The starting design was a 73-residue minibinder directed at a DOMON domain-containing protein from a Gammaproteobacteria bacterium.

Target sequence: MQFELKPFSSNNLVLSLAGEFSLNEDMIEVSYEVEGHLDEICWPEKCNSLERATGLWESTCLEFFLGPAGQKDYLEFNISPEGKWNCFSFLDERTGMSESDGLVLRELRSNKGARTASLEARIAAVGLRAQSLQVGISAVIRYKTGVLHYALSHGTKADFHDRRHHPLVHRGDL

Starting binder sequence: GRREELAEIAREVRERNLEMARLSPEELRHVAEEIRELRALVEAYGGGGEAAELLRQLEILEFYLRRLREYPI

Co-folded model of the target and the binder:
């Protein structure tokens, strides 16, 4: 599935943010490509290790959400360009957050050039069997004086957990 | 005993986790204080096994609380 993320509020720092999300067997592959004024955004260098961390959304953070169609529960996955990550489960919108082993980061590549930055990740999706999924894709882009919020679509508020903006996707189309 | 007390703390942690998203800002401040007290009790039992796991769960709750208050995105 190819995607393009939209900013909640217009800006002149990020010109485009797009990528691809796929699920083959038990492996998710996701890529994000940011085009813009990369000297003005936070895109930390990748470390050698891939460690879980909390609070990643406080800086540049690539995110996606997965939940079985017709159910309230879902997973949130967070990736920083430096290689820190986490997965949280929710029982309903924003409710009952806990750490989850349902998605595990296996590989990360991150590159930064003058006008583009990219992140590619492979994530093990343990026990994910649903044929139709609600898929949310979003990003936080940190800059010196604030953050930018990107998602597939937005309501009247910036709210990445608003499941109305997590389209239904058949597993065969991912 | 120690095991029973840790199990009761674990039940309280789970209960708070399930309700926090519905709480007002004032109620969340009370929960924050309660979580700090529960953490102190668990730390008094010392490290290892069940206590270590419960401390991790309490850390996640403190983080979730902060997220609900500060990061509505």
């Amino acid at each position: 599935m190819q995607f393009e993320l939209k900013p909640f509020s217009s800006n002149n720092l990020v010109l485009s943010l797009a990528g691809e999300f796929s699920l083959n067997e038990d492996m998710i592959e996701v890529s994000y490509e940011v085009e813009g004024h990369l000297d003005e955004i936070c895109w930390p260098e990748k470390c050698n290790s891939l460690e879980r961390a909390t609070g990643l959304w406080e800086s540049t953070c690539l995110e996606f959400f997965l939940g079985p169609a017709g159910q309230k529960d879902y997973l949130e996955f967070n990736i920083s360009p430096e290689g820190k990550w986490n997965c949280f489960s929710f029982l309903d919108e924003r409710t009952g957050m806990s750490e989850s082993d349902g998605l595990v980061l296996r590989e990360l590549r991150s590159n930064k050039g003058a006008r583009t930055a990219s992140l590619e990740a492979r994530i093990a999706a343990v026990g994910l069997r649903a044929q139709s999924l609600q898929v949310g894709i979003s990003a936080v882009i940190r800059y010196k004086t604030g953050v930018l919020h990107y998602a597939l679509s937005h309501g009247t508020k910036a709210d990445f957990h608003d499941r109305r903006h997590h389209p239904l996707v058949h597993r065969g189309d991912l | 005993g120690r095991r029973e007390e840790l199990a009761e703390i674990a039940r309280e942690v789970r209960e708070r986790n399930l309700e926090m998203a519905r709480l007002s800002p004032e109620e969340l401040r009370h929960v924050a204080e309660e979580i700090r007290e529960l953490r102190a009790l668990v730390e008094a039992y010392g490290g290892g096994g069940e206590a270590a796991e419960l401390l991790r769960q309490l850390e996640i709750l403190e983080f979730y609380l902060r997220r609900l208050r500060e990061y509505p995105i």

All structures and binding outcomes described here were computed, not measured.

The binder sat mainly on its third helix. There, Phe63 lay against target Thr54, Gly55 and Trp57, while Arg66 and Arg67 formed salt bridges with target Glu58 and Glu76, respectively. Binder Asn17, Ala21 and Tyr64 met the target loop running from Arg94 to Met97, and the binder's tail reached target His149, Ala158 and Phe160.

## Ala21Leu

Binder Ala21, a loop residue resting against target Arg94, was changed to leucine. The predicted outcome was a decline in binding, and the starting design remained the current lead. The mutant could not be placed reliably on the target, so crowding by the larger side chain is only a possible explanation.

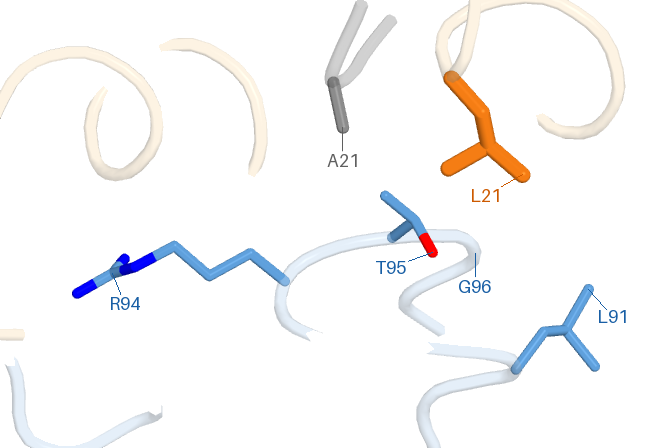
Ala21Leu with target Leu91, Arg94, Thr95 and Gly96, showing the old side chain in gray, the new one in orange and target residues in blue. In every panel, a dashed line is a polar contact in that particular model; some don't hold up in repeat predictions, and the text doesn't count them.

## Ile73Leu

The binder's terminal Ile73 touched target His149, Ala158 and Phe160, and its backbone hydrogen-bonded to target Arg94. For the Ile73Leu mutant, predicted affinity held steady, and isoleucine was retained. Leucine contacted target Trp57 and Phe160, while binder Ile60 picked up target Thr54 and Phe88, suggesting an even trade of contacts.

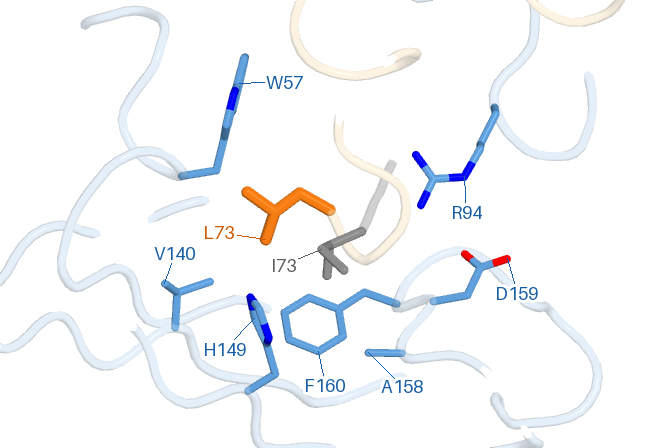
Ile73Leu with target Trp57, Arg94, His149, Ala158 and Phe160.

## Asn17Met

In the binder's first helix, Asn17 lay against target Gly96 and hydrogen-bonded to the backbone of target Met97. Computed binding for Asn17Met was flat, and the mutation was not kept. Methionine lost that bond but made a backbone-to-backbone one with target Gly96, which may have compensated.

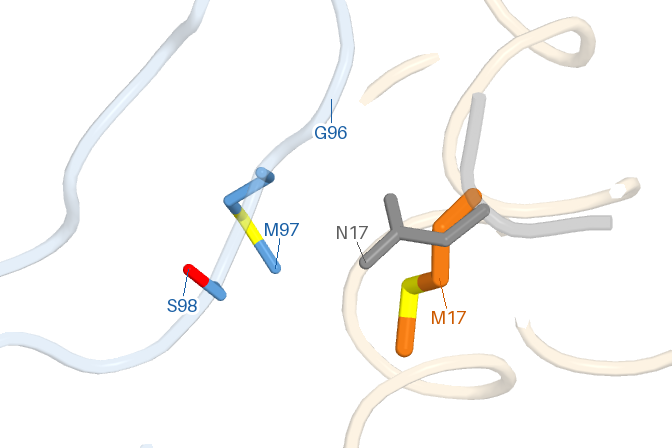
Asn17Met with target Gly96, Met97 and Ser98.

## Tyr64Gln

Binder Tyr64, in the third helix, hydrogen-bonded to the target backbone at Arg94 and Gly96 and leaned on target Met97. Between the current lead and Tyr64Gln, the mutant was by far the better predicted binder, and it became the lead.

Glutamine kept the target Arg94 bond and Met97 contact. Binder Asn17 gained a backbone bond with target Gly96, and binder Ile60 reached target Phe88 and Met97. The slimmer polar side chain probably let its neighbors settle closer.

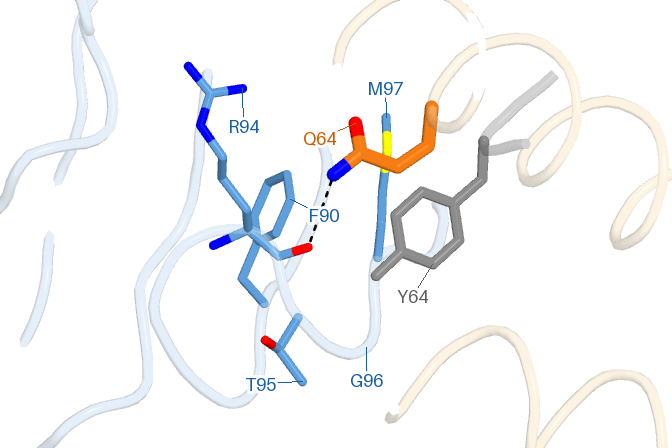
Tyr64Gln with target Phe90, Arg94, Gly96 and Met97.

## Asn17Tyr+Pro72Val

In the current lead, binder Asn17 bonded to the target backbone at Gly96 and Met97, and tail residue Pro72 touched target His149 and Ala158. Asn17Tyr+Pro72Val was predicted to lose much affinity and was dropped.

Tyrosine touched target Met97 without the hydrogen bonds, and valine only grazed the target. Binder Ile60 lost its new contacts, and binder Gln64 its hydrogen bond. The hold on the target loop apparently loosened, though neither mutation can be blamed individually.

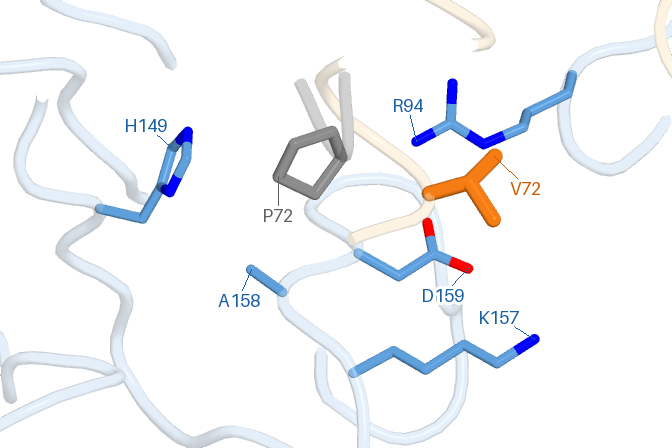
Pro72Val with target Arg94, His149 and Ala158.

## Arg67Tyr+Ile73Val

Binder Arg67 lay against target Trp57 and paired with target Glu76, despite the nearby positive charge of target Arg94. Binder Ile73 by now only brushed the surface. Arg67Tyr+Ile73Val seemed to hurt modelled binding badly and was rejected. Tyrosine kept the Trp57 contact, and valine met target Ala158 and Phe160. The lost salt bridge is a plausible cause, but its effect was not isolated.

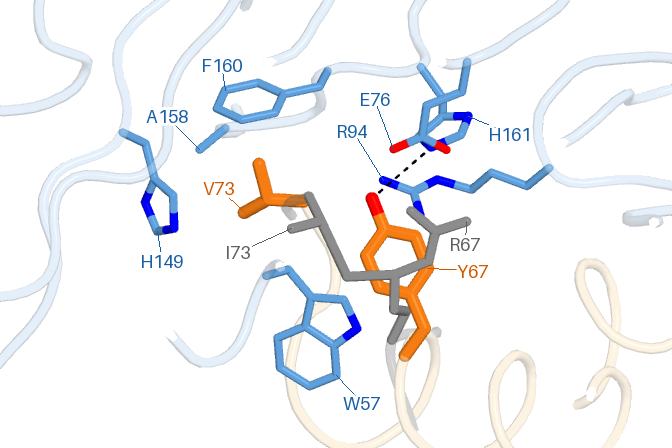
Arg67Tyr+Ile73Val with target Trp57, Glu76, Arg94, Ala158 and Phe160.

## Phe63Tyr

Binder Phe63, which covered target Thr54, Gly55 and Trp57, was changed to tyrosine. The predicted outcome was essentially no change, so phenylalanine stayed. Tyrosine preserved those contacts, hydrogen-bonded to the backbone of target Gly55 and reached target Phe88 and Met97. Binder Ile60 lost its own contact with Phe88, which, along with the cost of burying a hydroxyl, may have offset the gains.

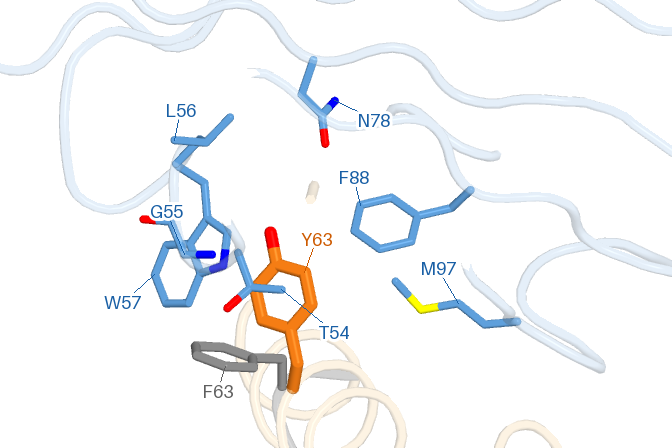
Phe63Tyr with target Thr54, Gly55, Trp57, Phe88 and Met97.

## Glu19Arg

Glu19, in the binder's first helix, had no lasting contact with the target. For Glu19Arg, computed affinity stayed level, and the current lead stood. Arginine made no lasting contact either, which probably explains why reversing the charge mattered little.

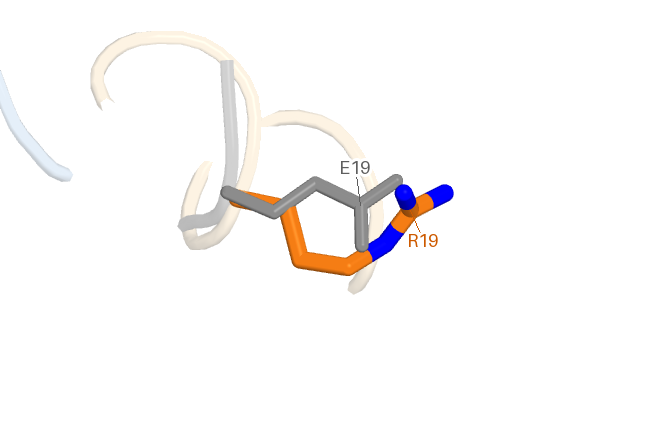
Glu19Arg, with no target residue near enough to be drawn.

## Tyr71Met

Tyr71, in the binder's tail, rested against target Glu58 in the current lead. Predicted binding for Tyr71Met was up, and the mutation was carried forward alongside Tyr64Gln. Methionine lay against target Arg94 instead, where its flexible, nonpolar side chain may have suited the arginine's hydrocarbon stem.

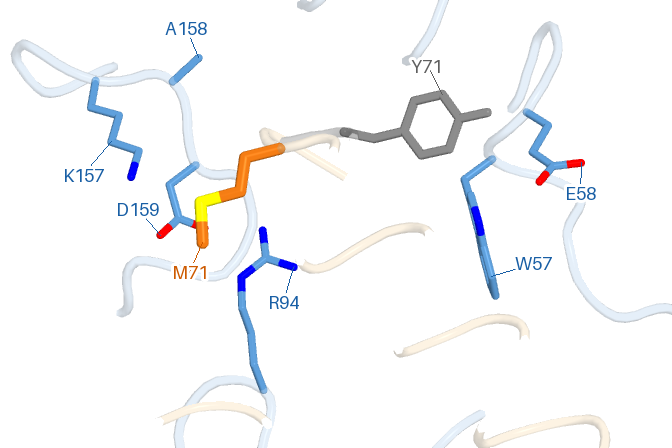
Tyr71Met with target Trp57, Glu58 and Arg94.

## Arg67Tyr+Ile73Val with Met71 present

This pair was applied to the new lead, in which binder Arg67 contacted target Trp57, Met97 and Glu76, and binder Ile73 touched target Trp57 and Phe160. Of the two designs, the current lead was the better predicted binder by a wide margin.

Tyrosine hydrogen-bonded to target His161 but gave up the Glu76 salt bridge. Valine scarcely reached the target, and binder Met71 left target Arg94. The new bond evidently did not repay these losses.

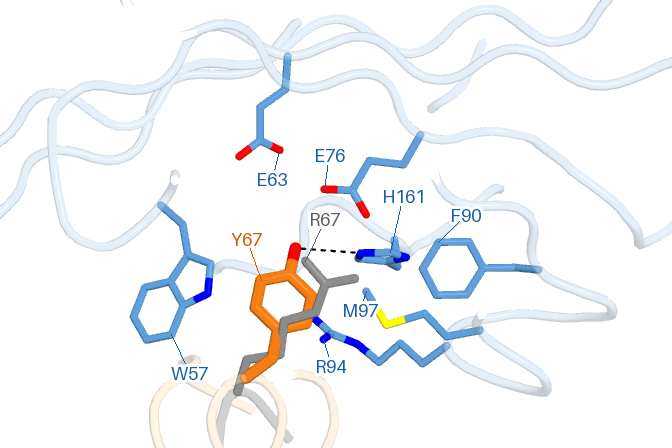
Arg67Tyr with target Trp57, Glu76, Arg94, Met97 and His161.

## Leu68Val

Leu68, in the binder's third helix, rested against target Arg94. Leu68Val was expected to lose a great deal of affinity and was discarded. Valine made no persistent target contact. It was probably too short to reach, and its branching near the backbone also suits a helix less well.

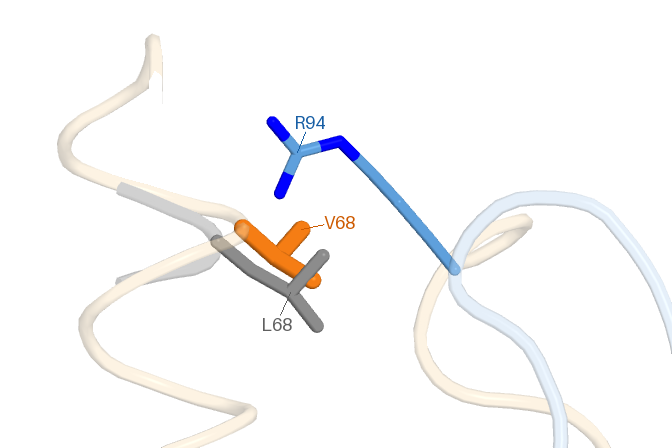
Leu68Val with target Arg94.

## Phe63Tyr+Arg67Phe

Binder Phe63 and Arg67 both touched target Trp57, with Arg67 also bridging to target Glu76. In the prediction, Phe63Tyr+Arg67Phe appeared to weaken binding severely, and it was not adopted. Tyrosine kept the contacts at position 63, while binder Phe67 met target Trp57 and Arg94 but could form no salt bridge. Because Phe63Tyr alone had been neutral on an earlier lead, removing the arginine was the likelier cause.

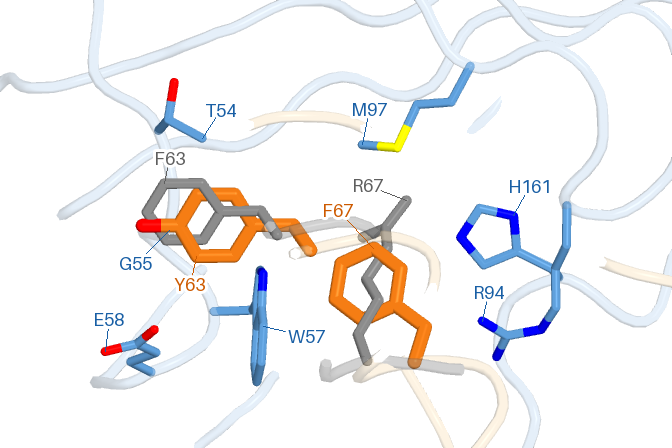
Phe63Tyr+Arg67Phe with target Thr54, Gly55, Trp57 and Arg94.

## Leu68Asn

Binder Leu68, still against target Arg94, was changed to asparagine. The computed outcome was a steep decline in binding, and leucine stayed. Asparagine only skimmed Arg94. Together with the valine result, this suggested that the position needed both reach and nonpolar surface.

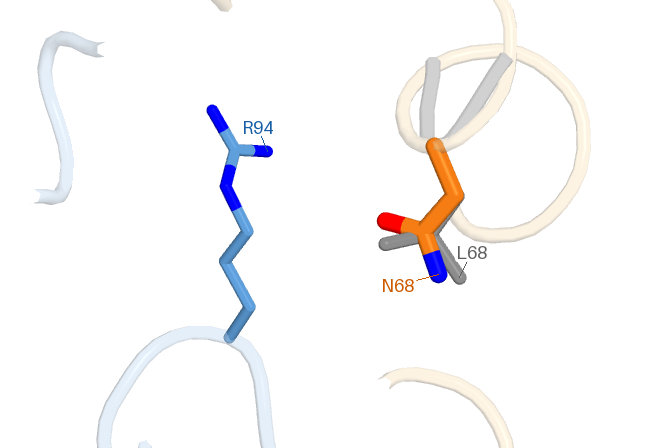
Leu68Asn with target Arg94.

## Phe63Gln

The ring of binder Phe63 spanned target Thr54, Gly55 and Trp57. For Phe63Gln, predicted affinity declined, and the mutant was set aside. Glutamine retained only Trp57. Although binder Glu59 gained a hydrogen bond to target Thr54, the tail lost contacts with target Arg94 and His149. A broad aromatic ring, whether phenylalanine or tyrosine, seemed to fit this patch better.

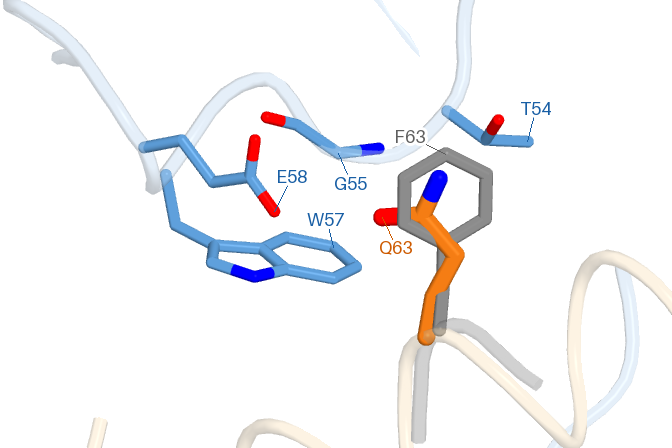
Phe63Gln with target Thr54, Gly55, Trp57 and Glu58.

## Glu19Arg+Ala21Gly

Binder Glu19 made no stable target contact, while binder Ala21 touched target Arg94. Modelled binding for Glu19Arg+Ala21Gly went up, and this mutant became the current lead.

The glycine backbone hydrogen-bonded to target Thr95, which the new arginine only brushed. Binder Gln57 gained a bond to the backbone of target Met97, although binder Met71 and Pro72 lost contact with target Arg94 and His149, respectively. Glycine may have let the loop adjust. Glu19Arg had been neutral earlier, but Ala21Gly was never tested alone, so the gain belongs to the pair.

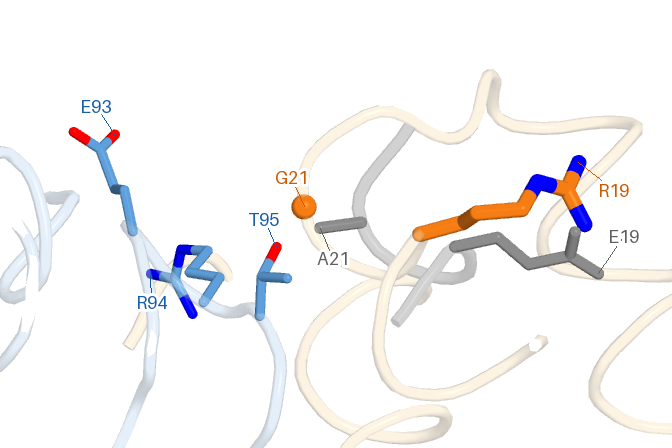
Glu19Arg+Ala21Gly with target Glu93, Arg94 and Thr95.

## Phe63Arg+Pro72Trp

Binder Phe63 now touched target Thr54, Gly55, Trp57 and Glu58. Binder Pro72 met target Ala158 and bonded through its backbone to target Arg94. Compared with Phe63Arg+Pro72Trp, the current lead was the better predicted binder and was retained.

Arginine formed a salt bridge with target Glu58 but left Gly55, and tryptophan lay against target Arg94 without the backbone bond. Either mutation could have caused the decline.

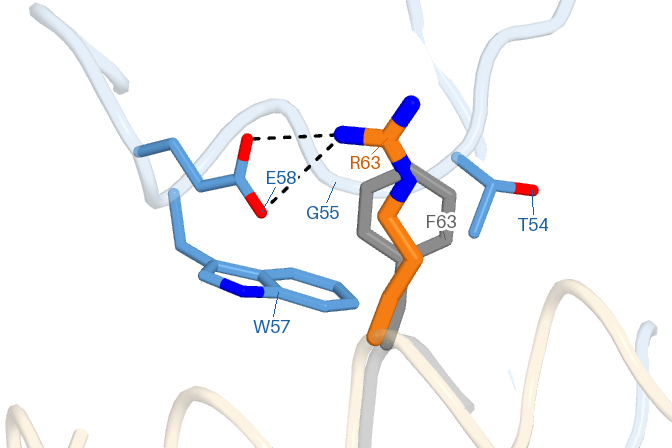
Phe63Arg with target Thr54, Gly55, Trp57 and Glu58.

## Leu61Trp

Leu61, in the binder's third helix, made only glancing contact with target Met97. Leu61Trp was predicted to lose affinity heavily and was rejected. Tryptophan found no stable target contact, and binder Gln57 lost its bond to target Met97. The bulky ring may have disturbed the seating of the helix, but the contacts alone do not explain so large a loss.

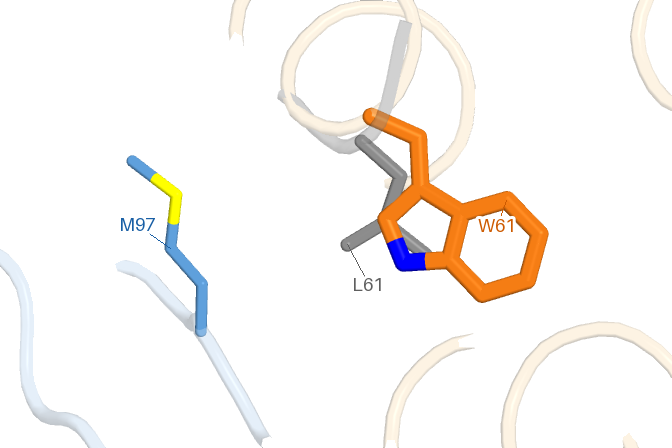
Leu61Trp with target Met97.

## Gly21Glu+Ile60Val

Binder Gly21 bonded to target Thr95, and Ile60, in the third helix, contacted target Phe88, Met97 and Glu99. Gly21Glu+Ile60Val appeared to hurt computed binding greatly and was not kept.

Valine retained the same partners, whereas glutamate touched target Arg94 and lost the Thr95 bond. Binder Asn17, Gln57 and Leu68 also lost interactions with that target loop. This fitted a preference for a small residue at position 21, although the two mutations were not separated.

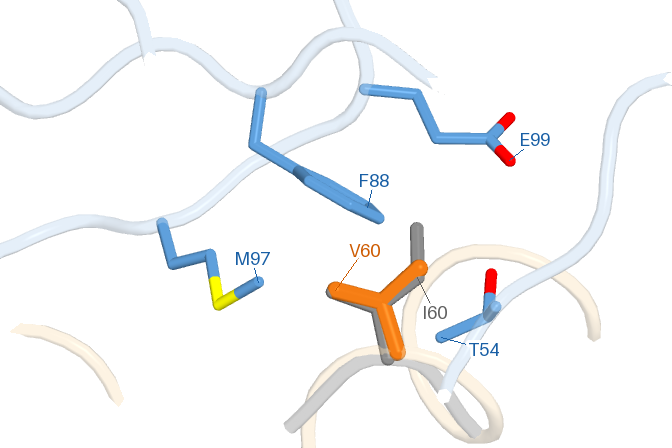
Ile60Val with target Thr54, Phe88, Met97 and Glu99.

## The final design and what the target favors

The best design carried Glu19Arg+Ala21Gly+Tyr64Gln+Tyr71Met. It was predicted to bind far better than the starting design, with a confidently modelled interface.

Final binder sequence: GRREELAEIAREVRERNLRMGRLSPEELRHVAEEIRELRALVEAYGGGGEAAELLRQLEILEFQLRRLREMPI

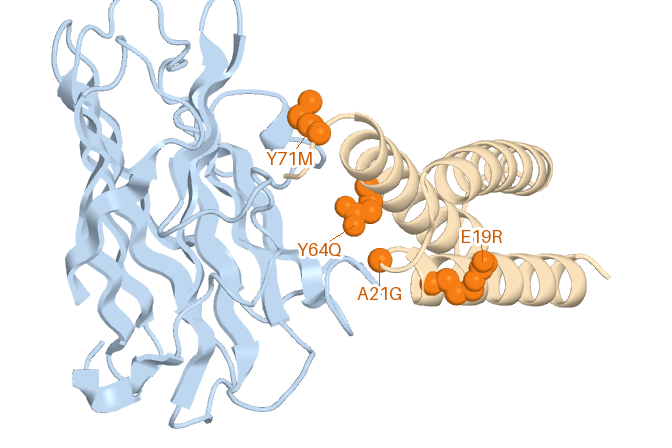
The final complex, with the target in pale blue, the binder in pale orange and side chains that differ from the start as orange spheres.

The predictions favored a binder whose third helix carries the interface. It should offer an aromatic ring at position 63 for the patch around target Trp57, arginine at 67 for target Glu76, and leucine at 68 for target Arg94. Binder Ile60 added nonpolar contact with target Phe88 and Met97, and binder Arg66 paired with target Glu58, though neither was tested alone.

They also favored hydrogen bonds to the target's Arg94 to Met97 loop, supplied by binder Asn17, Gly21, Gln57 and Gln64. Glutamine was strongly preferred to tyrosine at 64, and glycine at 21 helped in combination with Arg19. Methionine was preferred to tyrosine at 71, although its contact did not persist.

The predictions argued against larger residues at binder position 21, tryptophan at 61, nonaromatic polar residues at 63, aromatics at 67, and shorter or polar residues at 68. Extra contacts alone did not ensure better predicted binding, particularly when they came at the expense of the Glu76 salt bridge or the hydrogen bonds to the target loop.